User: The target is the ferrous iron transporter FeoA-like domain-containing protein from unclassified Lachnospiraceae.

Target sequence: MEEMGKKTVSLDRLKPGEKGWIKELLLEERTGRKLEDMGFQRGRPVECAYQSPWGDPAAYYVMGALVAIRRGEAGRIQVEIESGMENGVK

Starting nanobody, numbered sequentially along the chain: EVQLQESGGGLVQAGGSLRLSCAASGSLSSYLLHGWYRQAPGKQREVVAVISSGGGTNYVDSVKGRFTISRDNAKNTVYLQMNSLKPEDTAVYYCNVIPPGPISVAEWGKGTLVTVSS

The predicted pose of the binder on its target:
């Protein structure tokens, strides 16, 4: 089985400098709408700009804004990444 | 909300040093993250250094070992010490703060120009 291609991970799994594309928001309606208004929509690029040492919170660049998101919310955002970019799953 | 004012930019020769300051109109201790970002002509704004409320720091690889971010909460000021400057460091440097909360948008300063000549 080849590992080349794209895979889906939650946003909180992106490390600083890693990029992906928003796939789906699995959040309550009000929170999901807030994020969509900030540019978290299917197909939009997202990049992790900063992650605290324990992975919570982290800040993400999307559509010209820098948005900090706590792990609970970030863990409910699905992103597609290129296979091989995610290597710190331990 | 807080107002941020950067200072310390200017023209410097390659190999030189600059120290940028970002003075805040209010208490920095109430913010989650404080950072320096830069935007070179024709490029997207990129992270340079971030310091958290707990003191943890992070740097983009191209500046590690050369730049140091620090914070003085008593003066409500965040600093970026830039050593061993290269022409590639030429950019407008912006500081920002990020409020606490589950989802928060950064508040930005107006920027200060750093030009590194060869």

Reply: All the structures and effects described here are computed, with each effect resting on a prediction of the interface rather than a measurement.

User: The first step changes the binder's Ile98 to Thr and Ser104 to Tyr, both in CDR3. Ile98 packs against target Ala68, and Ser104 forms a backbone hydrogen bond with it. What happens?

Reply: The variant scores far below the starting design and has no reliable predicted pose. Thr offers less hydrophobic surface and Tyr adds bulk, so either could be responsible. The start remains the parent sequence, the best design so far.

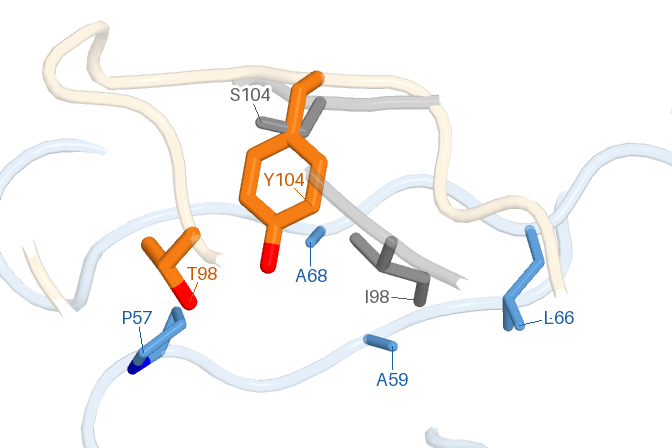
Ile98 to Thr and Ser104 to Tyr near target Leu66 and Ala68, with old side chains gray, new ones orange and target residues blue. The close-ups each come from a single predicted structure, whose polar contacts are dashed; the description keeps to bonds found in a majority of the models.

User: What about Leu33 to Thr in CDR1, where the leucine rests against target Tyr50?

Reply: This is predicted to be harmless, though no better, and is not kept. Thr33 has no consistent target contact, but the binder's framework Val47 now meets Tyr50, which may compensate.

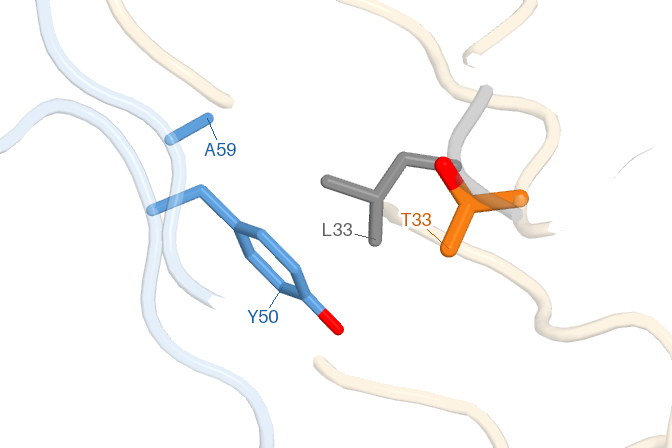
Leu33 to Thr, with target Tyr50 and Ala59.

User: And Ser104 to Tyr alone, at that backbone bond to target Ala68?

Reply: It is expected to reduce affinity sharply, and no dependable pose emerges. This substitution suffices for a loss like the first step's. Where the binder's backbone lies against a target strand, there may be little room for a ring.

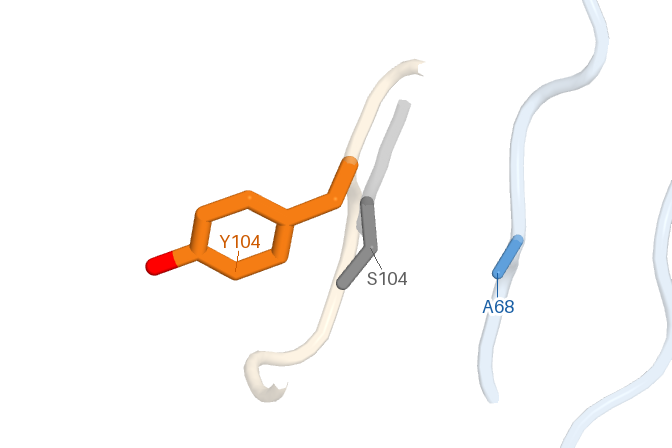
Ser104 to Tyr beside target Ala68.

User: Next come Leu32 to His in CDR1 and Asn58 to Ser in CDR2. The old residues touch target Pro57 and Tyr50, respectively.

Reply: This is a better predicted binder and becomes the parent sequence. His32 keeps the Pro57 contact, while Ser58 lies against target Pro53. The shorter serine may suit that loop, but the substitutions' contributions cannot be separated.

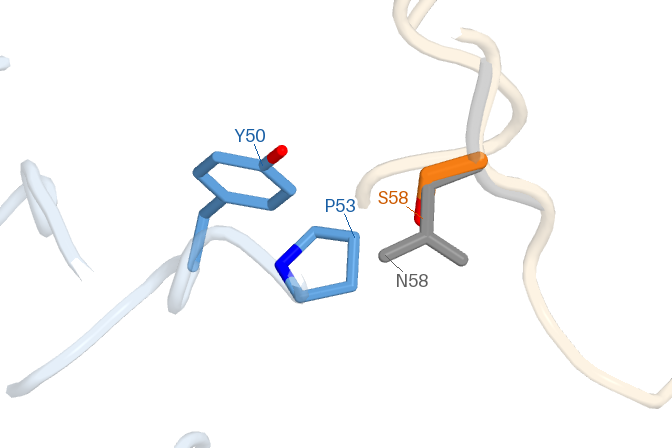
Asn58 to Ser near target Tyr50 and Pro53, with the old binder overlaid on the new pose.

User: Suppose we change Ser58 to Asn, beside target Pro53, and Ser104 to Gly, where the backbone bonds to target Ala68?

Reply: The pair scores below the parent sequence. Asn58 touches both Tyr50 and Pro53, and Gly104 retains the backbone bond, so lost contacts do not explain it. Glycine may loosen CDR3, or the reversal at 58 may undo a gain.

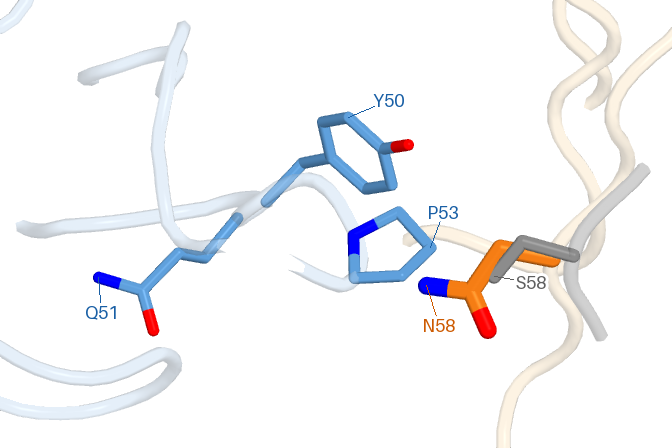
Ser58 to Asn, with target Tyr50, Gln51 and Pro53.

User: Gly101 in CDR3 only grazes target Arg70. How does Gly101 to Val fare?

Reply: It is predicted to be very harmful, leaving the binder without a convincing placement. With so little contact to lose, the cause may be loop shape: glycine allows backbone angles that other residues find costly.

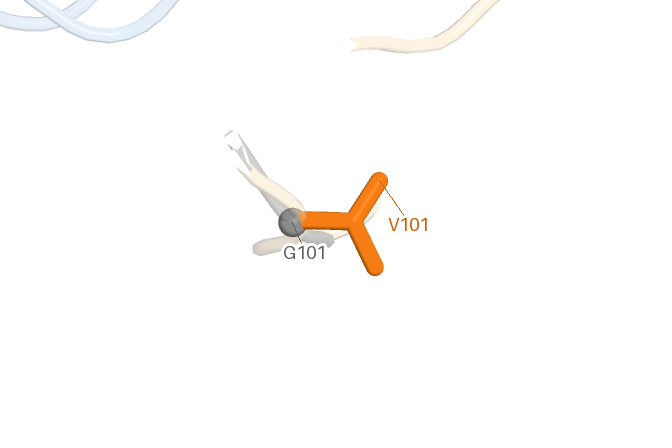
Gly101 to Val, with no target residue close enough to draw.

User: Take Leu33 to Phe with Gly56 to Arg in CDR2. Leu33 now only brushes target Tyr50, Trp54 and Pro57, and Gly56 brushes Trp54.

Reply: Together they make a poorer predicted binder. Phe33 packs against Pro57 and Arg56 against Trp54, so closer contact does not ensure a gain. This step alone cannot show which substitution is costly.

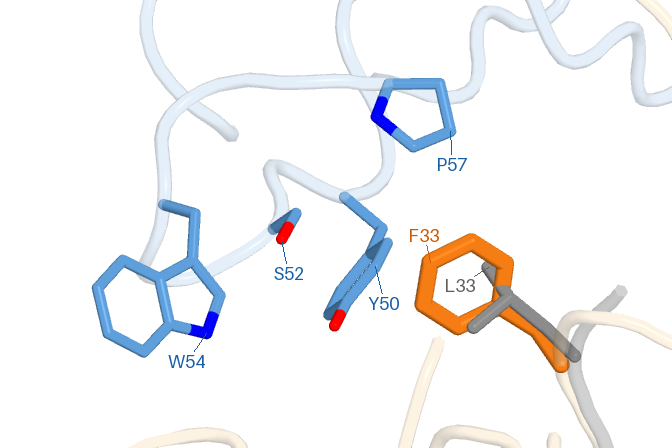
Leu33 to Phe among target Tyr50, Ser52, Trp54 and Pro57.

User: What of Ser58 to Leu and Ile103 to Glu? Ser58 touches target Pro53. Ile103, in CDR3, packs against target Leu35, Met38 and Glu73, with a backbone hydrogen bond to Lys34.

Reply: Predicted affinity falls steeply, and the pose is uncertain. A carboxylate would plausibly be unwelcome between hydrophobic helix residues and near Glu73, although Leu58 may also contribute.

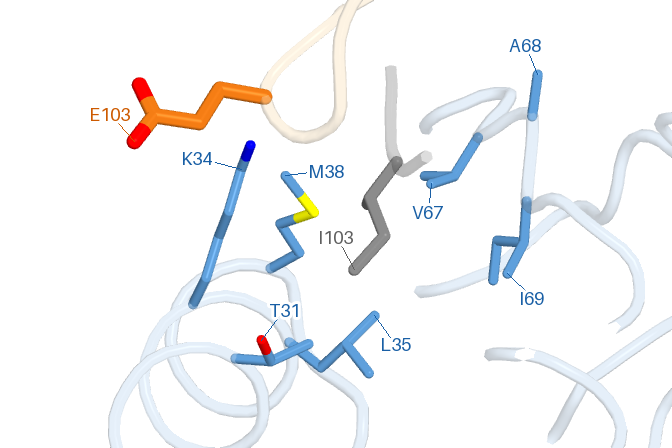
Ile103 to Glu, overlaid on the earlier pose, near target Lys34, Leu35 and Met38.

User: How about Ser104 to Asn, again at the backbone bond to target Ala68?

Reply: It scores far below the parent sequence. The bond survives, so the listed contact does not account for the drop. Even a modestly larger polar side chain may fit poorly here.

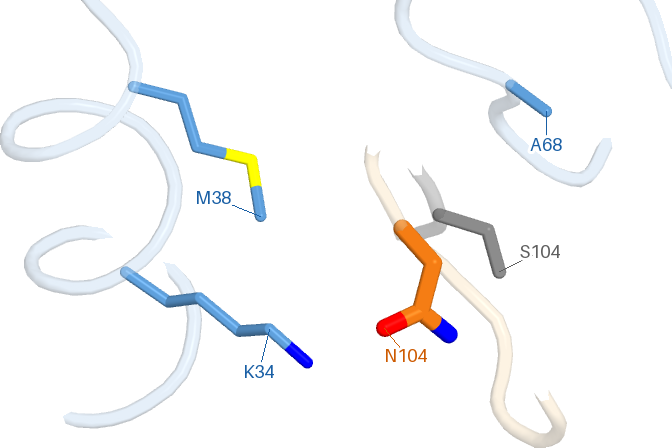
Ser104 to Asn, with target Lys34, Met38 and Ala68.

User: Ala106 in CDR3 both packs against target Leu66 and pairs with its backbone. What does Ala106 to Leu do?

Reply: The substitution is expected to reduce affinity greatly. Both interactions persist, while the binder's Tyr37 and Ile98 gain contact with target Tyr50, and its Leu33 with target Ser52. That rearrangement suggests the extra bulk shifts the binder into a less favorable fit.

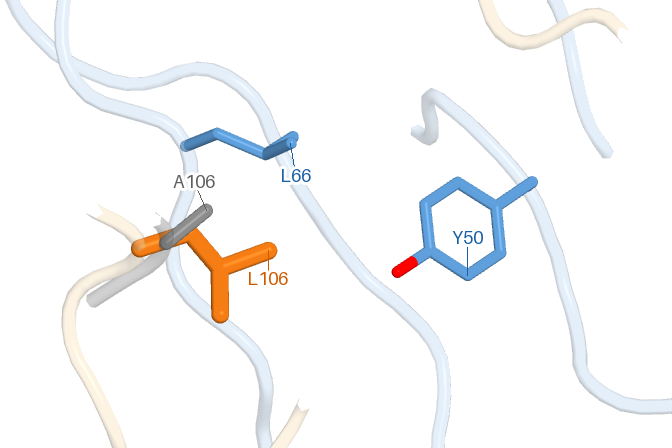
Ala106 to Leu, with target Tyr50 and Leu66.

User: Consider Gly101 to Ala and Ile103 to Leu. Gly101 skims target Arg70, and Ile103 contacts target Lys34, Leu35, Met38 and Glu73.

Reply: Though chemically mild, the pair is predicted to be very harmful and yields no trustworthy pose. Alanine could restrict the loop, or leucine's different branching could fit the helix poorly.

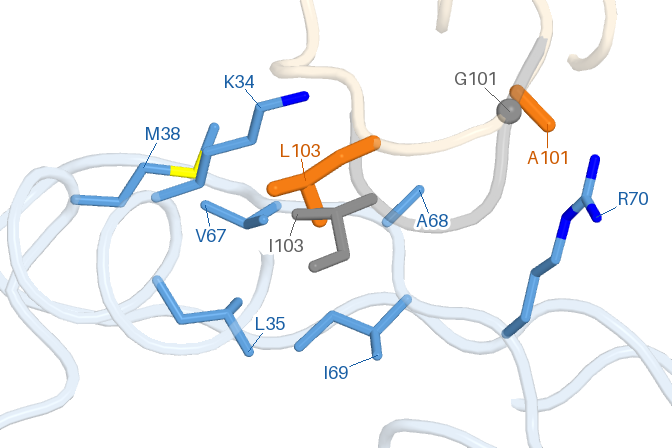
Gly101 to Ala and Ile103 to Leu, near target Leu35, Met38 and Arg70.

User: And Gly56 to Asp with Gly101 to Asn? These glycines lightly touch target Trp54 and Arg70, respectively.

Reply: This is a much poorer predicted binder. Asp56 packs against Trp54 and Asn101 still just reaches Arg70, which reveals no clear cause. Every replacement of Gly101 has accompanied a large drop, but Asp56 could share the blame.

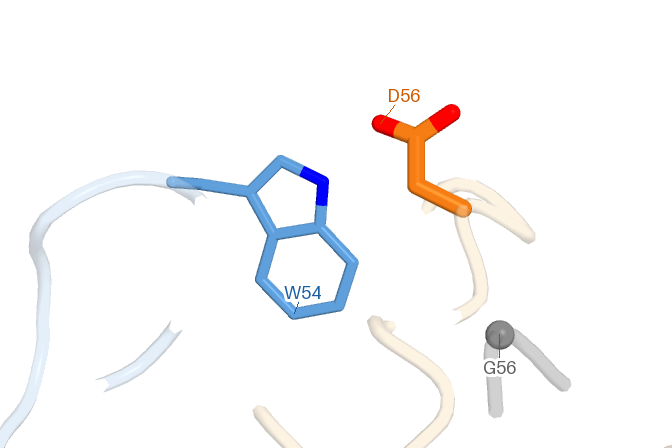
Gly56 to Asp beside target Trp54.

User: What about Ile98 to Leu and Ala106 to Ile? Ile98 meets target Ala68, while Ala106 packs and hydrogen-bonds with target Leu66.

Reply: The variant scores well below the parent sequence, by a large margin, and its placement is unresolved. Crowding at 106 would agree with the earlier leucine result there. The effect of Leu98 itself remains unknown.

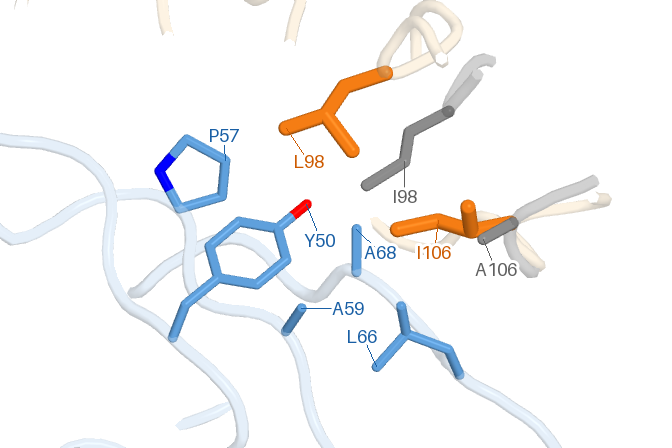
Ile98 to Leu and Ala106 to Ile, near target Tyr50, Leu66 and Ala68.

User: Now His32 to Arg and Ser104 to Ile. His32 lies on target Pro57, and Ser104 pairs with the backbone of target Ala68.

Reply: A large loss of affinity is expected, with no settled pose. Isoleucine fits the pattern of larger residues faring badly at 104, so little can be concluded about Arg32.

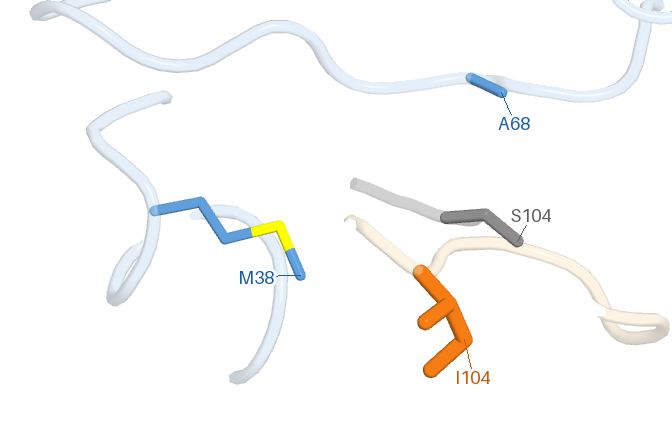
Ser104 to Ile, with target Met38 and Ala68.

User: How do Leu33 to Glu and Ile103 to Val do? Leu33 has glancing contact with target Tyr50, Trp54 and Pro57, while Ile103 reaches target Lys34, Leu35, Met38 and Glu73.

Reply: They are predicted to be harmful. Glu33 gains packing and a hydrogen bond with Tyr50. Val103 keeps Leu35 and Met38 but loses Lys34 and Glu73. The shorter side chain may underfill its site, though the new charge at 33 could also carry a cost.

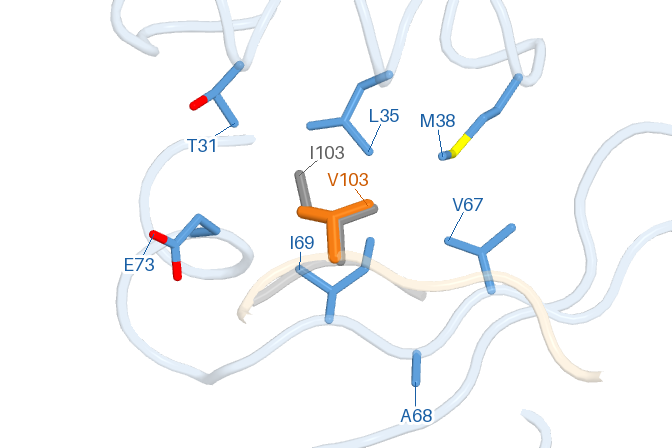
Ile103 to Val, near target Leu35, Met38 and Glu73.

User: What happens with Gly56 to Arg alone, where glycine grazes target Trp54?

Reply: It is expected to enhance affinity, and it joins the parent sequence. Arg56 packs against Trp54, and the binder's Ser58 now does too. Arginine's long chain and flat, positive tip probably suit the aromatic ring. This also points to Phe33 as the liability in their earlier pairing.

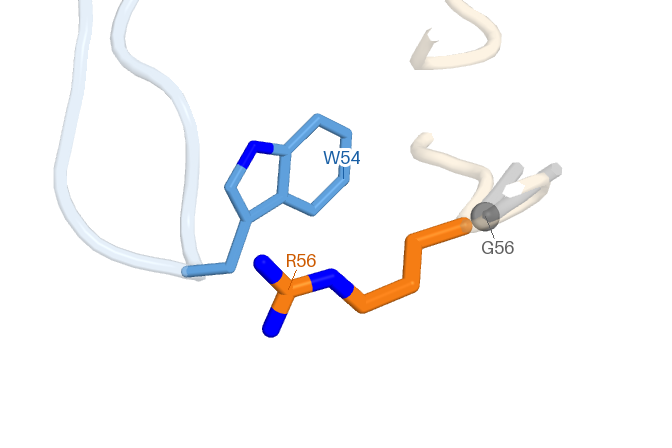
Gly56 to Arg beside target Trp54.

User: In the binder's CDR2, Val50 touches target Tyr50 and Ser52 touches target Trp54. What about Val50 to Tyr and Ser52 to Ile?

Reply: The result is a far poorer predicted binder, without a reliable pose. Both substitutions add bulk at existing contacts, so either might crowd this part of the target.

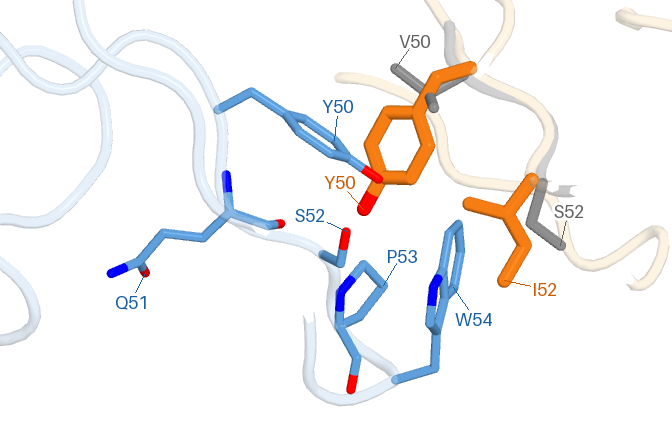
Binder Val50 to Tyr and Ser52 to Ile, overlaid on the earlier pose, near target Tyr50, Pro53 and Trp54.

User: And Leu33 to Pro with Ser104 to Leu? Leu33 currently rests on target Pro57, and Ser104 keeps its backbone bond to target Ala68.

Reply: This scores far below the parent sequence, and the model cannot place it with confidence. Leucine is another large residue at 104, while proline may additionally distort CDR1.

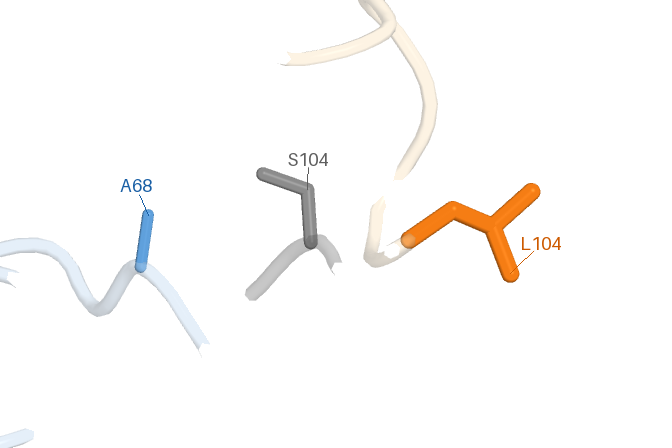
Ser104 to Leu, overlaid on the earlier pose, beside target Ala68.

User: What about His32 to Leu and Pro99 to Ala? His32 packs against target Pro57, and Pro99 in CDR3 has no lasting target contact.

Reply: The pair is predicted to be helpful and is carried forward. Leu32 keeps the Pro57 contact and Ala99 stays clear of the target, but the binder's Gly101 gains a backbone hydrogen bond to target Arg70. Removing proline may let CDR3 settle, though the restored leucine could also contribute.

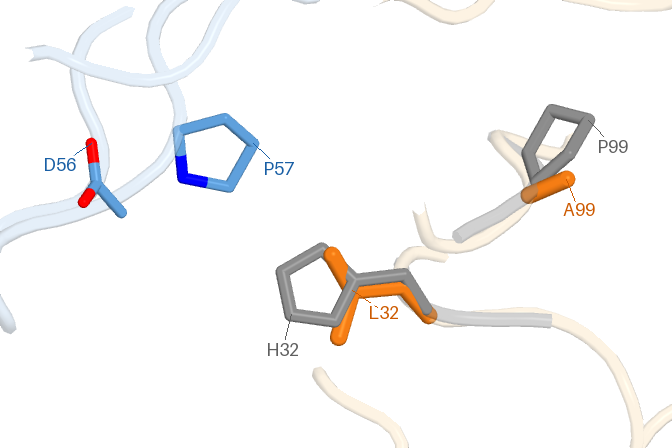
His32 to Leu and Pro99 to Ala, with target Asp56 and Pro57.

User: Which design is best overall, and what does this target want from a binder?

Reply: The best is that last variant, which scores far above the start and has a confidently predicted interface. It carries Gly56 to Arg, Asn58 to Ser and Pro99 to Ala.

Final sequence: EVQLQESGGGLVQAGGSLRLSCAASGSLSSYLLHGWYRQAPGKQREVVAVISSGGRTSYVDSVKGRFTISRDNAKNTVYLQMNSLKPEDTAVYYCNVIAPGPISVAEWGKGTLVTVSS

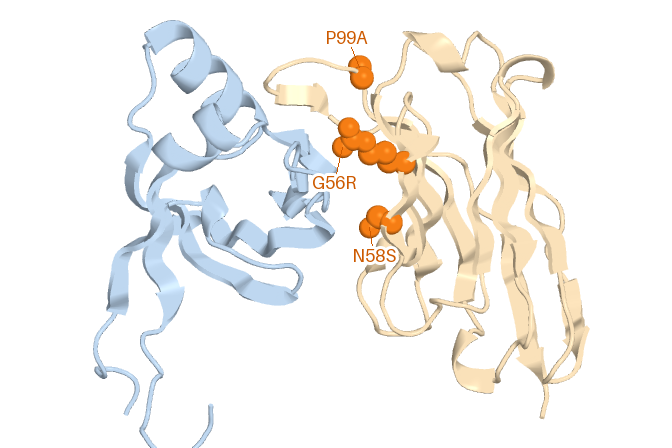
The whole final complex, with the target pale blue, the binder pale orange and side chains that differ from the start as orange spheres.

The predictions favor a CDR3 that runs along the target's backbone, with binder Pro102, Ser104 and Ala106 bonding to target Arg70, Ala68 and Leu66. They prefer glycine at 101, serine at 104 and alanine at 106. Hydrophobic side chains surround this pairing: Ile103 meets the helix at target Leu35 and Met38, Val105 meets Met38, Ile98 meets Ala68, and framework Tyr37 and Trp108 cover Leu66. Ile103 looks worth keeping, although it was only changed alongside other residues.

Around target Tyr50, Pro53, Trp54 and Pro57, the predictions favor Arg56 against the tryptophan, compact residues at binder positions 50, 52 and 58, and leucines at 32 and 33, with threonine tolerated at 33. Of the retained substitutions, only Arg56 shows its benefit in isolation.

The predictions argue most strongly against replacing Gly101 or adding bulk at 104 or 106, and more tentatively against a charge at 103 or an aromatic ring at 33.